# Designing a minibinder against PilT

The binder covers a surface of the twitching motility protein PilT, from Eubacteriales, made of an exposed β-strand, its adjoining loops and nearby helices. Every binding effect and structure described here comes from prediction, not from the laboratory.

Target: MIQIIAGEKGEGKTKHLIDMANRSAKSSNGHVVYLDNDRDHMFDLHHNIRFIETTDFPVSGYKEFYGFICGILSQDHDIDYVYIDGLLKLSRLSIEEAQSFIEKLNEISEKYNVKFIIGMNCKEKEIPENLKSFLIA

Starting binder, 86 residues: GLEKVDMTLEEAEKKFKEYVEKAKKSGEPFAAILEAYRGNILYILITKDGKVTLIVASKKEVYLVEDGGEEALKEAFELLEKFANQ

The two are predicted to dock like this:
Amino acid sequence: MIQIIAGEKGEGKTKHLIDMANRSAKSSNGHVVYLDNDRDHMFDLHHNIRFIETTDFPVSGYKEFYGFICGILSQDHDIDYVYIDGLLKLSRLSIEEAQSFIEKLNEISEKYNVKFIIGMNCKEKEIPENLKSFLIA
Amino acid sequence: GLEKVDMTLEEAEKKFKEYVEKAKKSGEPFAAILEAYRGNILYILITKDGKVTLIVASKKEVYLVEDGGEEALKEAFELLEKFANQ
Repeated sequence: MIQIIAGEKGEGKTKHLIDMANRSAKSSNGHVVYLDNDRDHMFDLHHNIRFIETTDFPVSGYKEFYGFICGILSQDHDIDYVYIDGLLKLSRLSIEEAQSFIEKLNEISEKYNVKFIIGMNCKEKEIPENLKSFLIA
Repeated sequence: GLEKVDMTLEEAEKKFKEYVEKAKKSGEPFAAILEAYRGNILYILITKDGKVTLIVASKKEVYLVEDGGEEALKEAFELLEKFANQ
């Protein structure tokens, strides 16, 4: 399953993601992964969450980031949740490129039975129409 | 494969920063990734031609490889899991 949290900087998106991740870590029997570009957020997360920082990703392409996600999931079949804090910032994708990427993640979500919660630094109205069904608060 | 090295967690972080700075100065594309899990850290530097520099650090042991490939990356993830489940 895919869920999207859209919001500009300072609108509480990261706090919402961290709160959800911590609840998932307490309630889930499987593992929780949290991807971010700010290591300081690690200190707000439950210690059982696998925190991944990708701050120094200066040349990132859709294919490399997708391959990285697939690599994580193939190594740990017990992952229940993957949180991505700031997809557009982490991947340097446009919103249009992110649409294709999120559709690919939905395929992976079904294959590995993993829930993706994706934070996007944009306004809700900027989310493409075919992705609006994934929007949450 | 990854080989045990005589360094602390703090020294491992410093060593990784040195690798990242070298990659920055080269002007070549690179990716630097950190995974933290239960007090253990895996540092990943991906450089030209898909070569990887990996450090897996725990409170007791640190493992390192330069110019590794996909097999080394798999070994590094396995070491991180081992340390996290001790």

The binder's first strand pairs with the target backbone at F51, E53 and D56. Each mutant makes replacements in the binder and is compared with the parent sequence, the best design so far.

## Mutant 1

Problem: True or false: I33Y/L34I/I46V/L80Y would cost the binder some predicted binding.

Solution: True. The parent's I33 rests against target F57 and F68, and its L34 against target R39. The mutant has no reliable placement, and no single replacement can be blamed.

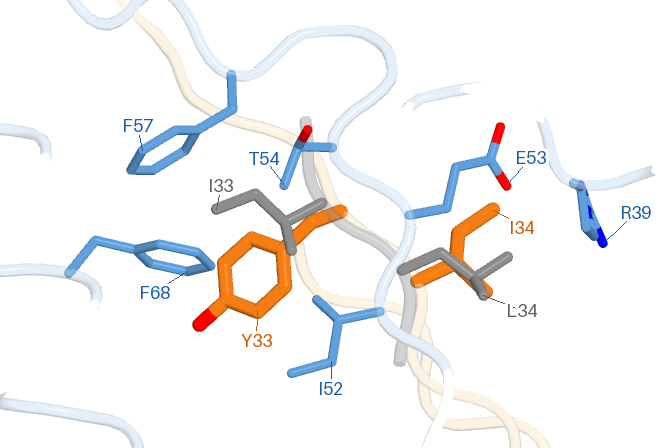
I33Y and L34I near target R39, E53, F57 and F68, with old side chains gray, new ones orange and target residues blue. The close-ups each come from a single predicted structure, whose polar contacts are dashed; only those that persist from model to model count as bonds in the text.

## Mutant 2

Problem: What is the call on L80W: keep, cut or indifferent?

Solution: Indifferent; predicted binding is flat. L80, in the binder's second helix, only grazes target R50, and tryptophan finds no lasting contact. The position appears peripheral.

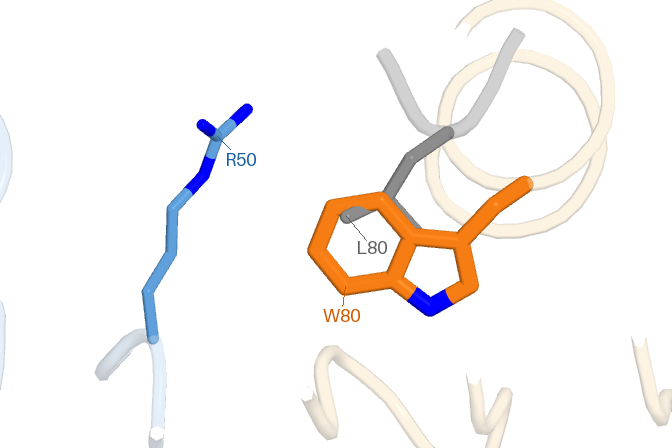
L80W beside target R50.

## Mutant 3

Problem: Does R38T do anything to binding?

Solution: Yes, it is predicted to weaken it. Binder R38, in the loop after the first strand, hydrogen-bonds to target N48. With threonine, which may be too short to reach, the docking becomes uncertain.

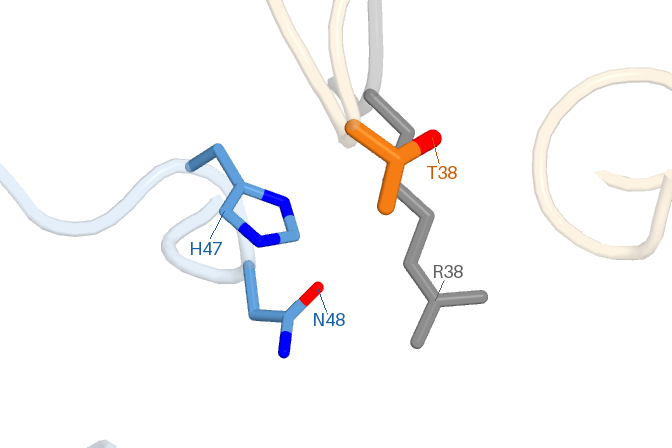
R38T near target H47 and N48.

## Mutant 4

Problem: Is E13Y/F30M/L34H/R38E likely to gain or lose affinity?

Solution: It is predicted to lose a great deal, and no dependable pose remains. The replacements remove binder E13's salt bridge to target R39, put a polar ring at 34 and reverse the charge at 38. Any of these could contribute.

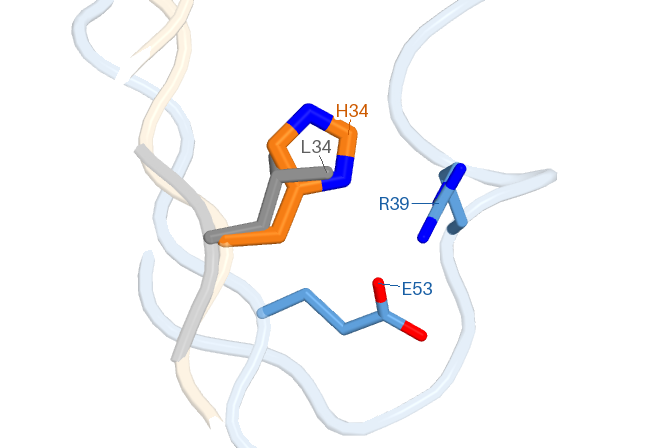
L34H near target R39 and E53, with the mutant laid onto the earlier design's pose.

## Mutant 5

Problem: True or false: L34A would cost the binder some binding.

Solution: True; predicted binding falls and the placement becomes unreliable. Alanine could still supply the backbone hydrogen bond to target E53, so the likely loss is leucine's nonpolar bulk, which lies against target R39.

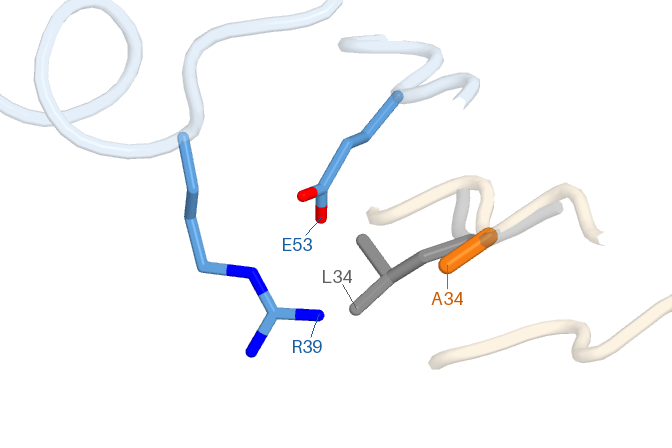
L34A near target R39 and E53.

## Mutant 6

Problem: Keep, cut or indifferent for F30Y/A32H?

Solution: Indifferent; modelled binding holds. Binder H32 leans on target T55, and its backbone hydrogen bond moves there from D56. Binder Y30, like the phenylalanine, only skims the target loop.

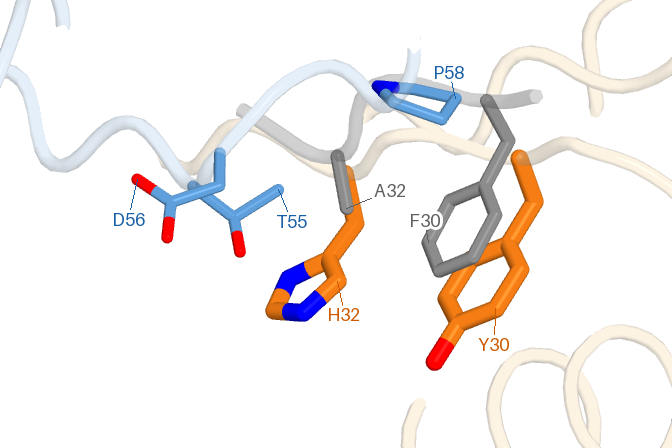
F30Y and A32H near target T55, D56 and P58.

## Mutant 7

Problem: Does F30L/K74S affect binding at all?

Solution: Not really; it is predicted to be neutral. Binder L30 trades a faint touch on target D56 for contact with P58, without evident benefit. Neither lysine nor serine at 74 steadily engages the target.

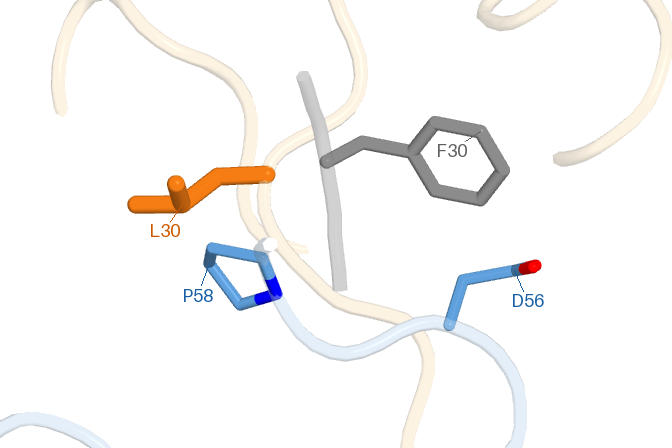
F30L near target D56 and P58.

## Mutant 8

Problem: Assess whether K24E/R38Q is likely to gain or lose affinity.

Solution: It is predicted to lose affinity, and its pose is uncertain. Binder K24 has no stable target contact, so suspicion falls on R38, the partner of target N48. Glutamine can hydrogen-bond, but is shorter and uncharged.

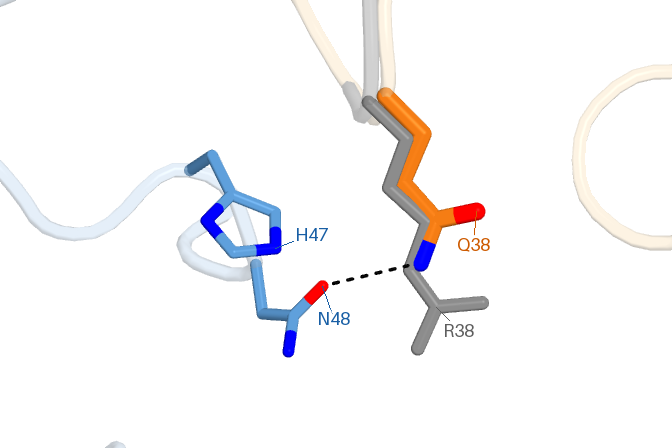
R38Q near target H47 and N48.

## Mutant 9

Problem: True or false: F30Y/R38S would reduce binding.

Solution: True, by prediction, and the mutant finds no settled position. F30Y is tolerated in mutant 6, so the likelier cause is exchanging R38 for a serine with little reach toward target N48.

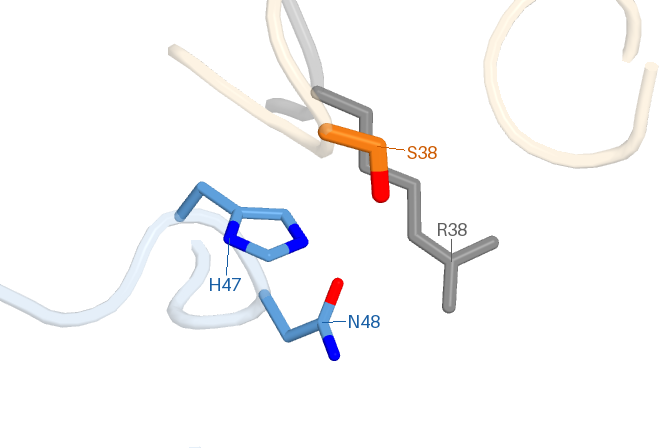
R38S near target H47 and N48.

## Mutant 10

Problem: What is the call on V20K/K24Y/I33A/E35V?

Solution: Indifferent; computed binding is level. Binder A33 keeps target F68 but loses F57, while V35 keeps target I52 but gives up the salt bridge to R50. Gains elsewhere may compensate, including a salt bridge from binder K20 to target D56.

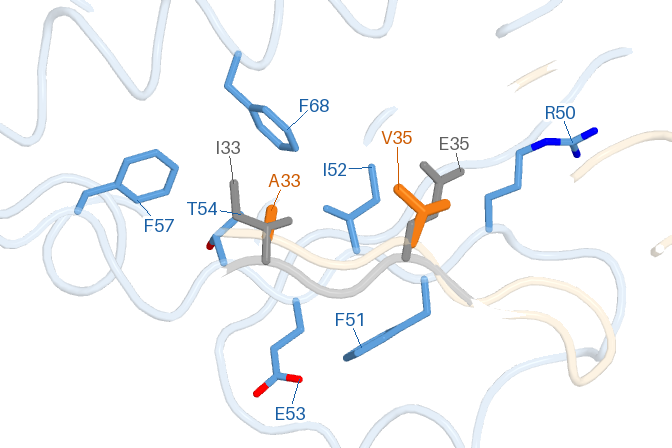
I33A and E35V near target R50, I52, F57 and F68.

## Mutant 11

Problem: Does A32T/E35Y do anything to binding?

Solution: Yes, it is predicted to strengthen it, and this becomes the parent sequence. Binder T32 hydrogen-bonds to target T55 through both backbone and side chain, replacing the backbone link to D56. Binder Y35 exchanges the salt bridge with target R50 for a hydrogen bond and lies against R50 and I52; an aromatic ring plausibly suits both arginine's flat end and a nonpolar neighbor. Binder Y37 also gains a hydrogen bond to R50. Neither replacement can take sole credit.

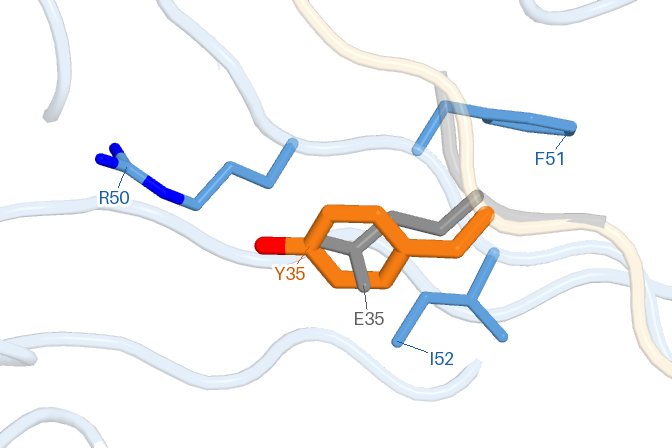
E35Y near target R50, F51 and I52.

## Mutant 12

Problem: Is L34H/E78N likely to gain or lose affinity?

Solution: A large loss is predicted, with no trustworthy docking. Binder E78 only brushes target Q75, whereas L34 sits within the paired strand, against target R39. Histidine there accompanies both severe drops so far, suggesting a poor fit, though it is not tested alone.

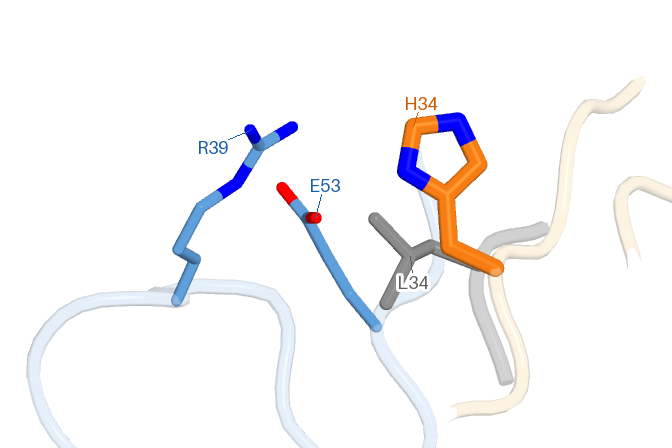
L34H near target R39 and E53.

## Mutant 13

Problem: True or false: T32A/Y37W would cost some binding.

Solution: True; modelled binding declines. Binder A32 retains its backbone bonds to target T55 but lacks threonine's hydroxyl. Binder W37 bonds to the backbone of target N48 but loses the hydrogen bond to R50, and binder E81's salt bridge to R50 also disappears. Either replacement could be responsible.

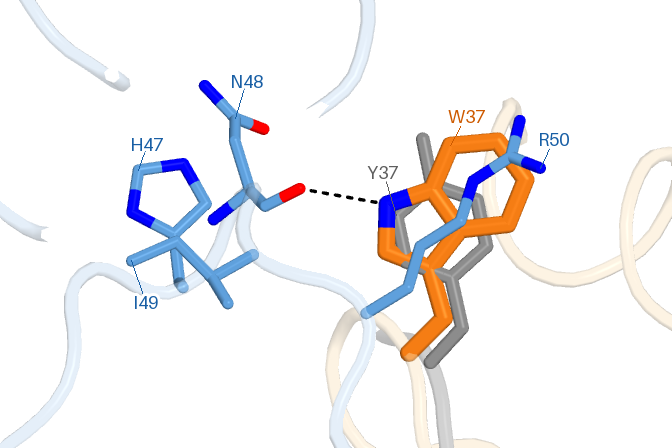
Y37W near target N48, I49 and R50.

## Mutant 14

Problem: Keep, cut or indifferent for I33Y?

Solution: Keep; predicted binding improves, giving a new parent sequence. Tyrosine preserves isoleucine's contacts with target T54, F57 and F68 and also reaches F65. The larger ring probably fills this aromatic patch better. Mutant 1 contains the same replacement, so a losing combination can conceal a useful one.

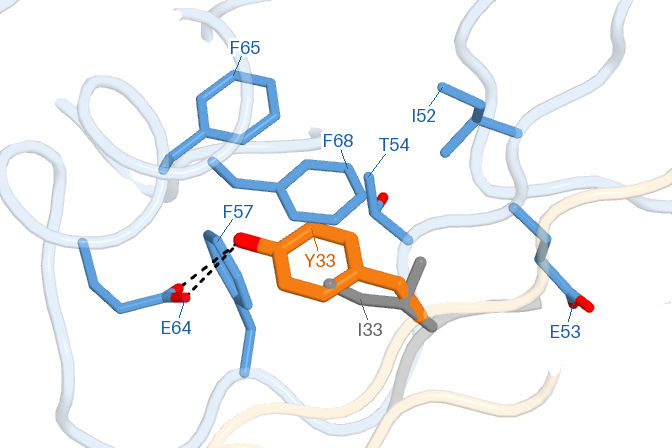
I33Y among target T54, F57, F65 and F68.

## Mutant 15

Problem: Does A36M/Y37F affect binding?

Solution: Yes, computed binding strengthens, and both replacements enter the parent sequence. Binder M36 keeps the backbone bond to target F51 and adds side-chain contacts with R39, M42 and F51, apparently filling space that alanine leaves empty. Binder F37 stays against target N48 and R50 without tyrosine's hydrogen bond. The pair gains even though binder E13 loses its salt bridge to target R39.

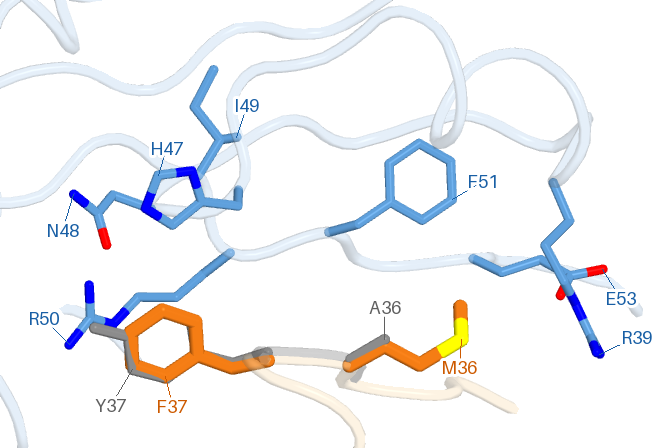
A36M and Y37F near target R39, N48, R50 and F51.

## Mutant 16

Problem: Assess whether R38K is likely to gain or lose affinity.

Solution: Likely neither; predicted affinity holds. Lysine merely grazes target H47 and N48, so arginine's hydrogen bond seems dispensable here. Set beside the mutants with T, E, Q or S at 38, this suggests that length and positive charge matter more.

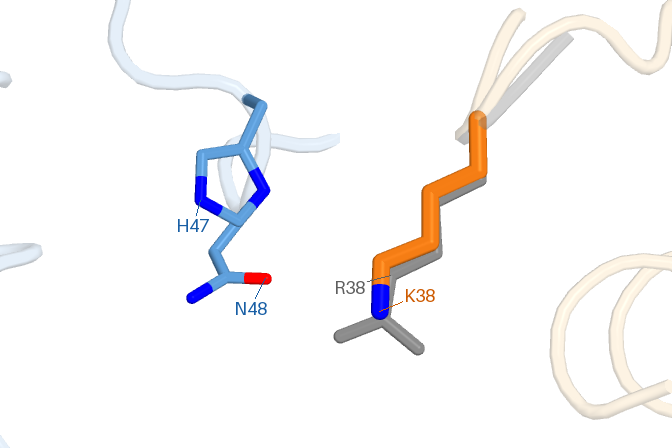
R38K near target H47 and N48.

## Mutant 17

Problem: True or false: L34I/R38K/K74S/F77I would cost some binding.

Solution: False; it gains predicted binding, and all four replacements are kept. Binder I34 adds side-chain contact to its backbone bond with target E53, K38 hydrogen-bonds to N48, and S74 skims Q75. Binder I77 retains target Q75 and adds I72, which binder Y35 now also reaches while losing its hydrogen bond to R50. Better nonpolar packing may explain the gain, but the replacements' shares are unresolved.

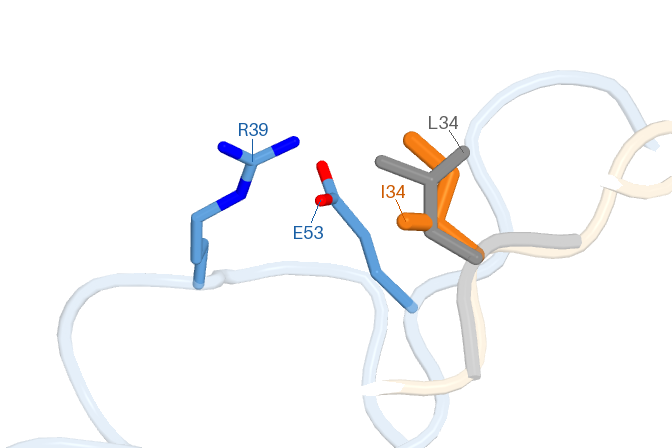
L34I near target R39 and E53.

## What this target wants

Mutant 17 is the best design overall, predicted to bind far better than the start, with a confidently modelled interface.

Final binder: GLEKVDMTLEEAEKKFKEYVEKAKKSGEPFATYIYMFKGNILYILITKDGKVTLIVASKKEVYLVEDGGEEALSEAIELLEKFANQ

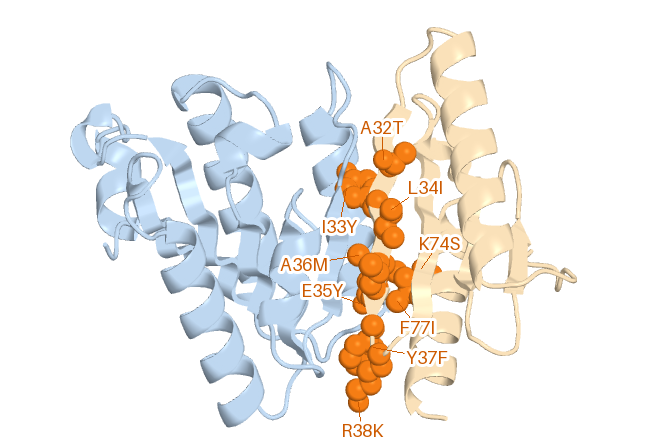
The final complex, with the target pale blue, the binder pale orange and side chains that differ from the start as orange spheres.

The predictions favor a binder strand paired with target F51 and E53, with positions 32 to 38 carrying the interface. The clearest single gain is tyrosine at 33, which in the final model meets target F65 and F68 and hydrogen-bonds to E64. Position 34 prefers leucine or isoleucine, and 38 a long, positive side chain near target N48.

As parts of combinations, the predictions also favor threonine at 32 for target T55, aromatic rings at 35 and 37 around R50, methionine at 36 against R39, M42 and F51, and isoleucine at 77 against I72. Binder I44 and I46 add nonpolar contact with target F68, and binder E81 keeps its salt bridge to R50. Positions 30, 74 and 80 appear more forgiving.

The modelled results argue against alanine and probably histidine at 34, shorter neutral or acidic residues at 38, and the T32A/Y37W pair.